# Reading an antibody interface on glycine cleavage system H protein

The surface this antibody covers is a stretch of strands and loops dotted with glutamates and aspartates. It also offers a tyrosine, a loop with two closely spaced prolines, and an acidic bit of helix. It belongs to the glycine cleavage system H protein of *Byssochlamys spectabilis*, and the binder is an Fv, a pair of heavy-chain and light-chain variable domains.

Target sequence: MSSFVRAARPFASRVLSQTLPRSTCVPRFAPVRFPRGSVRSFSQSPFLQVKKYTESHEWVELDDKGVATIGISEYAANSLGDVVYVELPTPDLEVAANEPIGAVESVKSASDVLSPVSGRVIEANSVLDDSAKTINASPEGDGWIAKVEVSDASELDSLLDAQAYKDLVGEAEDH

Starting antibody: VH: QVQLVETGGGLVQPGGSLRLSCEASEIFVGGDHMTWVRQAPGKGLEWVSLITLAGSTVLSDSLKGRFTVSRDNSKNTMNLEMNSLRAGDTAVYYCARLRRRRGRYIDVWGQGTTVTVSS VL: AIQLTQSPSSLSASVGDRVTITCQATHDIKSYLNWYQQKPGKAPKLLIYDASKLHTGVPSRFSGSGFGTTFTFTISSLQPEDIATYFCHQLKYRNGIFGPGTKVEIK

Every structure and binding verdict here is a computed prediction, with no experiment behind it. Residues are numbered sequentially along each chain, without an antibody numbering scheme. Each variant is built on, and compared with, the best design so far, called the working design.

## The acidic strands and the proline loop

Heavy-chain p.His33Tyr + p.Arg102Lys is predicted to bind better. His33, in CDR-H1, hydrogen-bonds to target Glu87. Tyrosine keeps that bond, rests its ring against Glu87 and adds a hydrogen bond to target Glu105. Position 102 has no lasting contact as arginine or lysine, so the longer reach of tyrosine is the likelier explanation, though it is not tested alone. Both changes enter the working design.

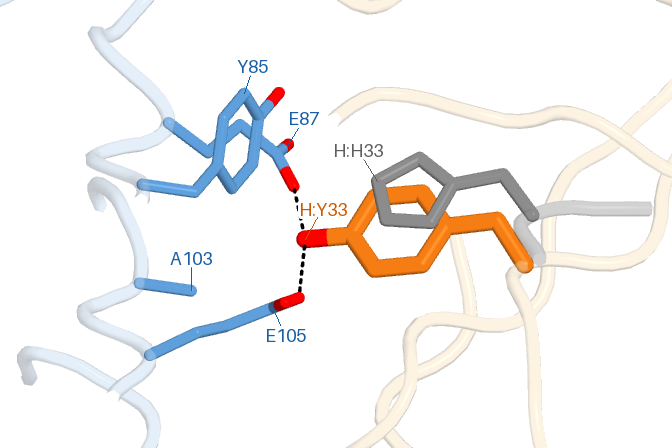
Heavy-chain p.His33Tyr near target Glu87 and Glu105, with the old side chain gray, the new one orange and target residues blue. Dashes in these pictures mark polar contacts in a single prediction; the text counts only contacts that most of the models share.

Heavy-chain p.Gly30Asp + light-chain p.Tyr93Asp is predicted to bind far worse, and the complex has no reliable placement. Gly30 makes no regular contact, but Tyr93, in CDR-L3, lies against target Pro89, Thr90 and Pro91. Aromatic rings pair well with prolines. Aspartate gives up that flat face, and both changes bring negative charge toward an acidic target.

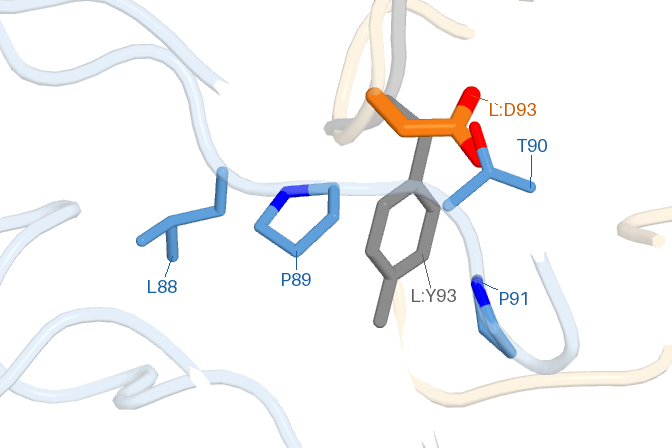
Light-chain p.Tyr93Asp, superposed on the working design, beside target Pro89, Thr90 and Pro91.

With heavy-chain p.Gly55Ser + light-chain p.Tyr93His, predicted binding is much worse, again without a dependable model. Histidine keeps a ring, but a smaller, more polar one that may cover the proline loop poorly. Gly55 has no stable target partner, though replacing a glycine could strain its own loop, CDR-H2.

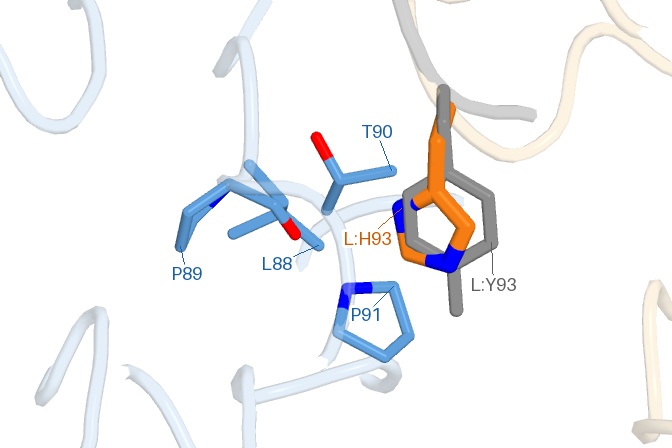
Light-chain p.Tyr93His beside target residues Leu88 through Pro91.

Heavy-chain p.Tyr33Leu + p.Thr52Pro is predicted to bind worse. Leucine cannot make the tyrosine's hydrogen bonds to target Glu87 and Glu105, and finds no lasting contact. Thr52 only grazes target Glu87 and Asp112, and proline only grazes Glu105. The antibody shifts, picking up contacts with target Ser109 and Asp129 but losing others, including the salt bridge from heavy-chain Arg101 to Glu105. Weaker engagement of the glutamates plausibly outweighs the gains.

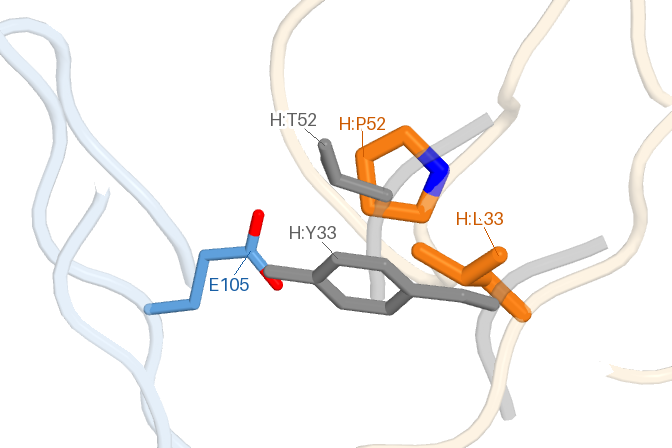
Heavy-chain p.Tyr33Leu + p.Thr52Pro near target Glu105, with the earlier binder superposed on the variant's pose.

The variant heavy-chain p.Gly30Thr + light-chain p.Arg94Thr is predicted to bind far worse and cannot be docked with confidence. Arg94, in CDR-L3, lies along target Glu87 and forms a salt bridge with it. Threonine is short and neutral, so it could hardly replace that pairing. Gly30 sits outside the contacts, although an effect on loop shape remains possible.

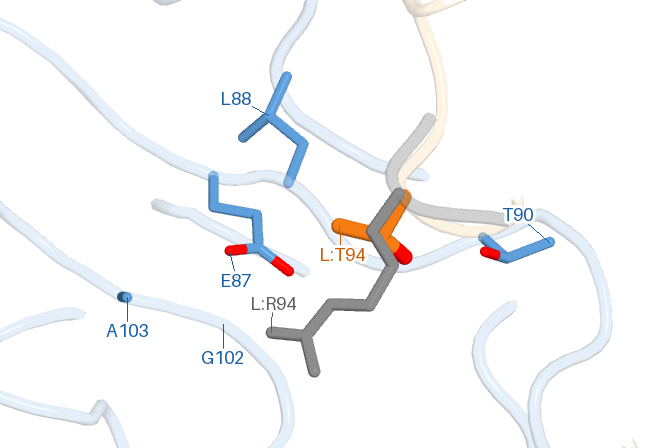
Light-chain p.Arg94Thr, superposed on the working design, near target Glu87, Thr90 and Gly102.

Heavy-chain p.Phe28Asp + p.Tyr33Phe + p.Arg100Thr is also predicted to bind much worse, leaving the arrangement uncertain. Phenylalanine lacks the hydroxyl that Tyr33 offers the glutamates. Threonine removes a CDR-H3 arginine that leans on target Tyr85 and pairs with Glu105. Phe28 has no regular target contact, but aspartate there adds negative charge. Any of the three could contribute.

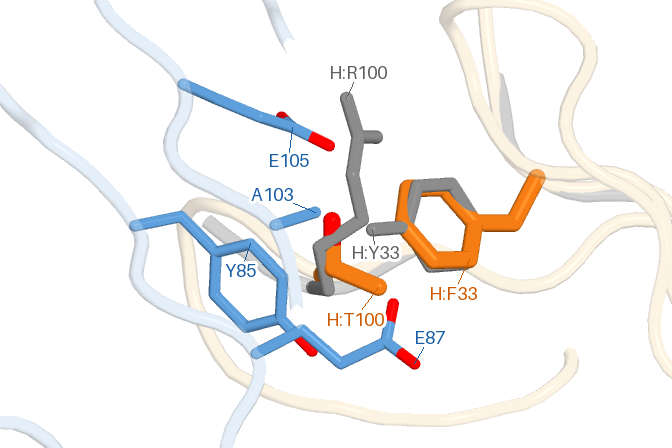
Heavy-chain p.Tyr33Phe + p.Arg100Thr, superposed on the working design, near target Tyr85, Glu87 and Glu105.

## The heavy-chain loops and their light-chain neighbors

For heavy-chain p.Thr52Asn + p.Leu53Trp + p.Ala54Asn, the prediction is far worse binding, with no trustworthy geometry. In the working design, Thr52 is at the margin of the interface, Leu53 touches target Glu105 and Ala110, and Ala54 also meets Ala110. Tryptophan may crowd this snug spot, while the asparagines add polar groups that need partners.

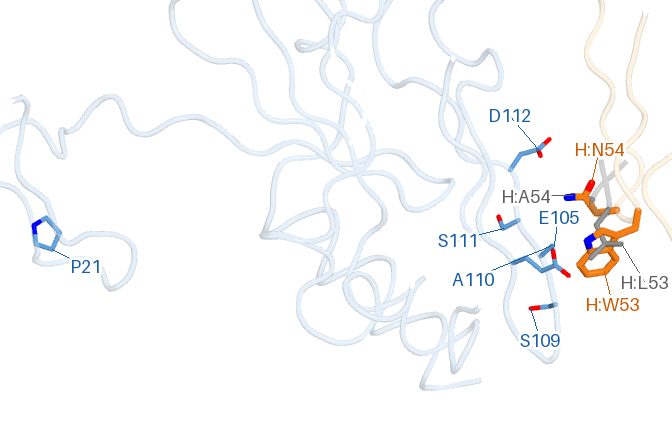
Heavy-chain p.Leu53Trp + p.Ala54Asn near target Glu105, Ser109, Ala110 and Asp112.

Heavy-chain p.Leu53Tyr + light-chain p.Tyr93Asn is predicted to bind far worse, and no convincing complex emerges. One change puts a rigid ring where leucine fits against target Glu105 and Ala110. The other takes a ring away from the proline loop. Both contacts may depend on side-chain shape, but their effects cannot be separated.

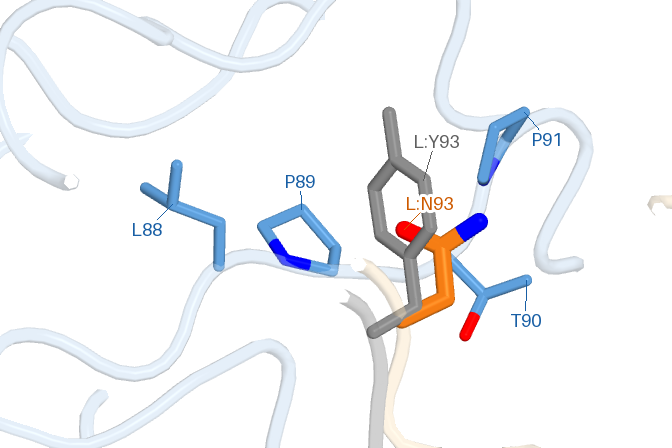
Light-chain p.Tyr93Asn, superposed on the working design, beside target Pro89, Thr90 and Pro91.

Predicted binding is worse for heavy-chain p.Arg101Ile + light-chain p.Tyr32Trp. Arg101 touches target Val84, pairs with Glu105 and hydrogen-bonds to the Ser106 backbone, whereas isoleucine makes no persistent contact. Tyr32, in CDR-L1, hydrogen-bonds to the backbone of target Asp129 and to Asp130; tryptophan rests on target Tyr85 instead. The antibody moves, and heavy-chain Arg104 loses its salt bridge to Asp129. Several polar links thus go with little in return, which may explain the decline.

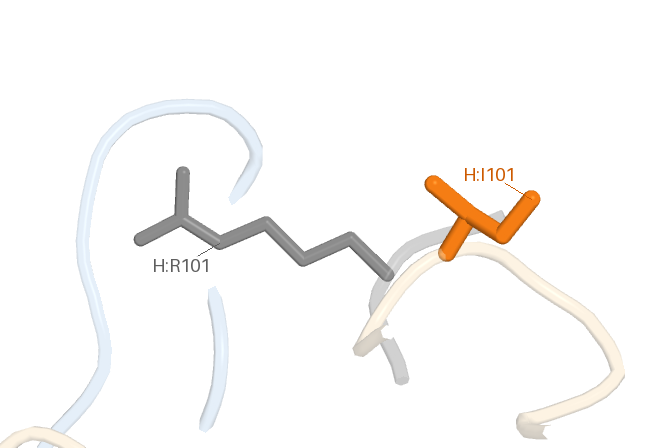
Heavy-chain p.Arg101Ile, with the earlier binder superposed on the variant's pose and no target residue close enough to draw.

Heavy-chain p.Leu53Asp + light-chain p.Tyr93Ile is predicted to bind far worse, with its position on the target unresolved. Aspartate would put a negative charge next to target Glu105, inviting repulsion. Isoleucine is hydrophobic, but lacks the broad face that tyrosine presents to target Pro89, Thr90 and Pro91.

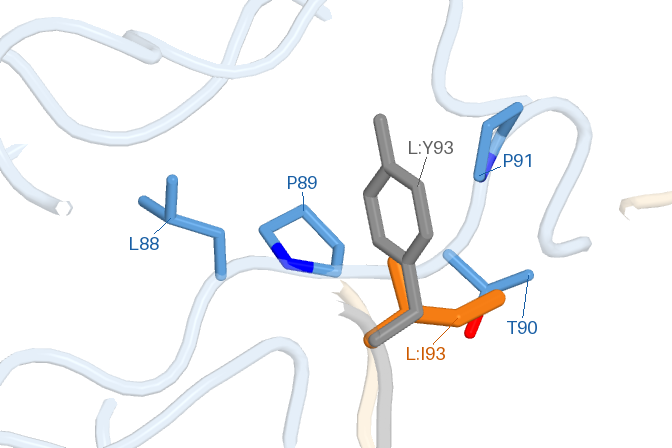
Light-chain p.Tyr93Ile, superposed on the working design, beside target residues Leu88 through Pro91.

Heavy-chain p.Ala54Gln + p.Thr57Ser is predicted to bind better. Where alanine touches target Ala110, glutamine reaches Ser111 and Asp112 and hydrogen-bonds to the Asp112 backbone. Ser57 just brushes target Pro100, where threonine has no regular contact.

The antibody also resettles. Heavy-chain Thr52 gains a hydrogen bond to Asp112 and heavy-chain Arg104 a salt bridge to target Glu87, while Tyr33 and Leu53 of the same chain let go of target Glu105. The gain may lie in this whole rearrangement, and both changes join the working design.

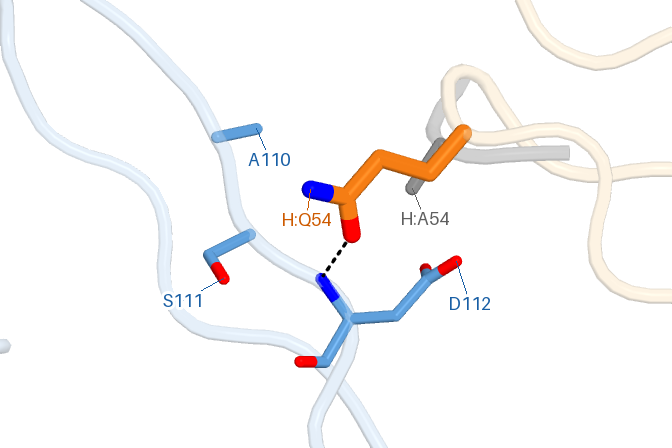
Heavy-chain p.Ala54Gln near target Ala110, Ser111 and Asp112, with the earlier binder superposed on the variant's pose.

## CDR-H3 and CDR-L3 along the strands

Heavy-chain p.Arg100Ile + light-chain p.Tyr93Phe + p.Arg94Lys is predicted to bind much worse and yields no credible docking. Isoleucine cannot keep Arg100's salt bridge to target Glu105. The light-chain changes look mild, but phenylalanine drops a hydroxyl beside the proline loop, and lysine lacks the forked tip with which Arg94 now engages both target Glu87 and the Gly102 backbone. Whether either would be tolerated alone is unknown.

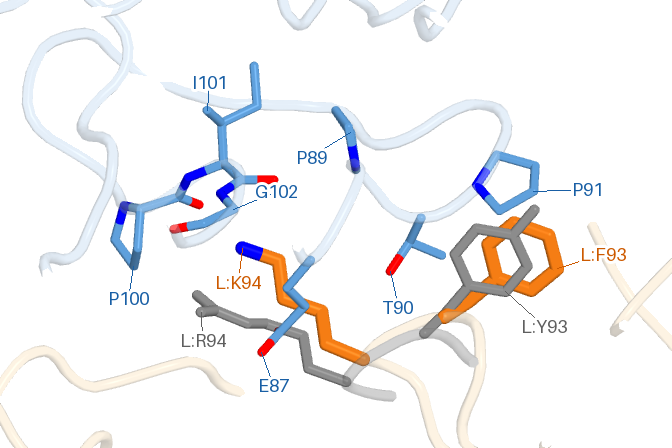
Light-chain p.Tyr93Phe + p.Arg94Lys, superposed on the working design, near target Glu87, Pro89, Pro91 and Gly102.

Far worse binding is predicted for heavy-chain p.Gln54Asn + p.Arg101Ile + light-chain p.Arg94Leu, whose placement is unreliable. Asparagine is one carbon shorter than glutamine and may fall short of target Asp112. Isoleucine cannot supply Arg101's side-chain hydrogen bonding, now directed at the target Val107 backbone. Leucine strips the charge that pairs with target Glu87.

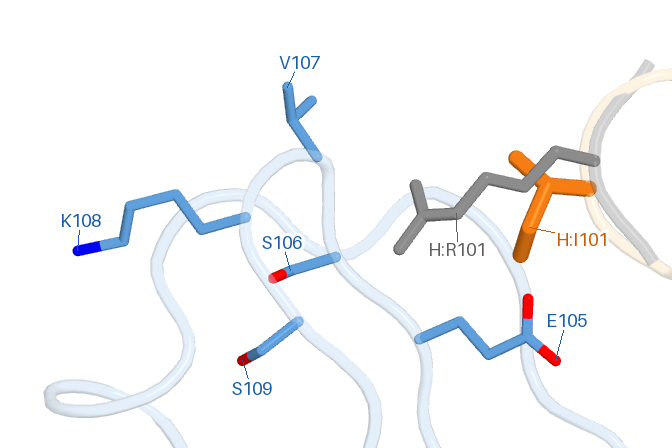
Heavy-chain p.Arg101Ile, superposed on the working design, near target residues Glu105 through Ser109.

Heavy-chain p.Thr52Tyr + light-chain p.Lys92Tyr + p.Arg94Leu is predicted to bind far worse, with no well-defined complex. A bulky ring replaces the threonine bonded to target Asp112. Lys92 has a backbone hydrogen bond to target Tyr85, which tyrosine could in principle keep, and a salt bridge to Asp129, which it could not. With Arg94 gone too, CDR-L3 lacks two positive charges that likely hold it to the target.

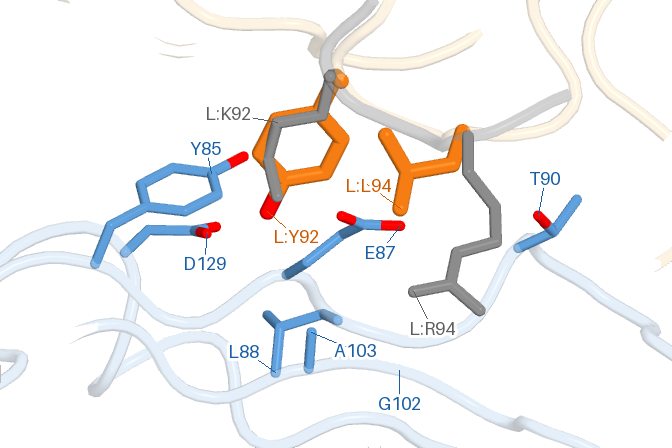
Light-chain p.Lys92Tyr + p.Arg94Leu, superposed on the working design, near target Tyr85, Glu87 and Asp129.

The combination heavy-chain p.Val58Ser + p.Arg101Leu + light-chain p.Lys53Thr is predicted to bind better. Leu101 trades arginine's hydrogen bond to the target Val107 backbone for close contact with Glu105 and Ser109. Position 58 skims target Pro100 either way, and light-chain 53 has no lasting contact before or after. Heavy-chain Thr52 loses its hold on target Asp112, and Gln54 its contact with Ser111.

Leucine's fit may help, but the contacts do not fully explain the gain. Its success where isoleucine fared poorly could reflect shape, the accompanying changes or the pose. The working design takes all three changes.

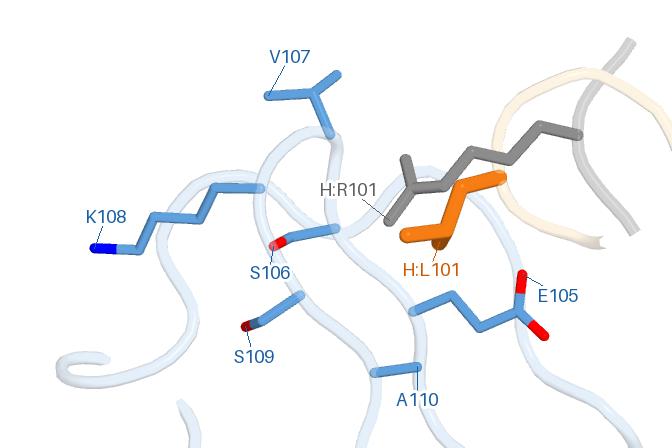
Heavy-chain p.Arg101Leu near target Glu105, Val107 and Ser109.

Heavy-chain p.Ser57Val + light-chain p.Tyr32Leu + p.Arg94Leu is predicted to bind far worse, and the model offers no secure arrangement. Ser57 is only a glancing neighbor of target Pro100, but Tyr32 now rests on target Tyr85, a ring-to-ring contact leucine cannot copy. Arg94 by this point pairs with both target Glu87 and Asp112 and bonds to the Gly102 backbone, all beyond a nonpolar side chain.

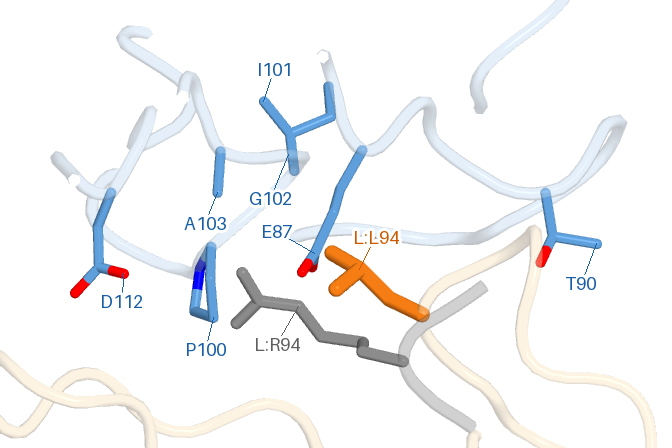
Light-chain p.Arg94Leu near target Glu87, Gly102 and Asp112.

With light-chain p.Arg94Gly + p.Asn95Phe, predicted binding is much worse and the docking is again doubtful. Glycine removes the side chain linking target Glu87, Gly102 and Asp112, and may loosen CDR-L3. Phenylalanine adds considerable bulk where Asn95 sits against target Thr90.

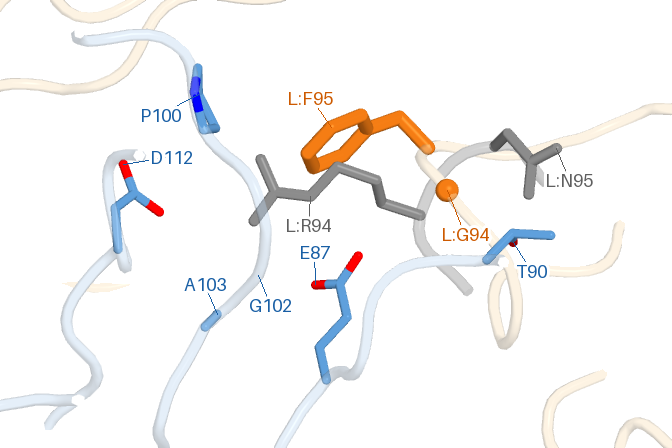
Light-chain p.Arg94Gly + p.Asn95Phe near target Glu87, Thr90, Gly102 and Asp112.

## The interface as a whole

The best design carries heavy-chain p.His33Tyr + p.Ala54Gln + p.Thr57Ser + p.Val58Ser + p.Arg101Leu + p.Arg102Lys and light-chain p.Lys53Thr. It is predicted to bind far better than the starting antibody, with a confidently modelled interface.

Its sequence: VH: QVQLVETGGGLVQPGGSLRLSCEASEIFVGGDYMTWVRQAPGKGLEWVSLITLQGSSSLSDSLKGRFTVSRDNSKNTMNLEMNSLRAGDTAVYYCARLRRLKGRYIDVWGQGTTVTVSS VL: AIQLTQSPSSLSASVGDRVTITCQATHDIKSYLNWYQQKPGKAPKLLIYDASTLHTGVPSRFSGSGFGTTFTFTISSLQPEDIATYFCHQLKYRNGIFGPGTKVEIK

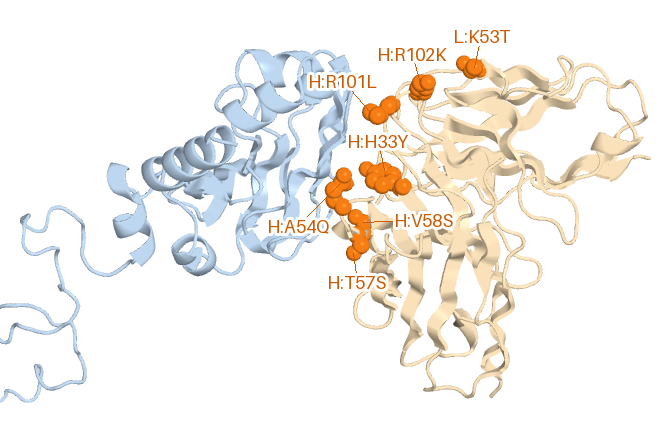
The final complex, with the target pale blue, the antibody pale orange and side chains that differ from the start as orange spheres.

The predictions favor positive charges placed against the target's acids. Light-chain Arg94 pairs with Glu87 and Asp112, heavy-chain Arg100 with Glu105, and heavy-chain Arg104 with Glu87 and Glu105. At the helix, light-chain Lys92 and Lys30 pair with Asp129 and Asp130 respectively.

They also favor aromatic faces, with light-chain Tyr93 on target Pro89, Thr90 and Pro91, and light-chain Tyr32 on target Tyr85. Smaller polar residues fill in: heavy-chain Ser56 bonds to Asp112, and light-chain Asn95 touches Thr90. Charge is not needed everywhere, since heavy-chain 101 does well as leucine against Glu105 and Ser109. Heavy-chain Tyr33 and Gln54 arrive with predicted gains, though neither is among the final design's main contacts.

The predictions argue against adding acidic residues, enlarging heavy-chain 52 or 53, and replacing heavy-chain Arg100 or light-chain Tyr93 or Arg94. Every variant altering one of those last three is predicted to bind far worse, though always alongside other changes, so the case rests on repetition and on the modelled contacts.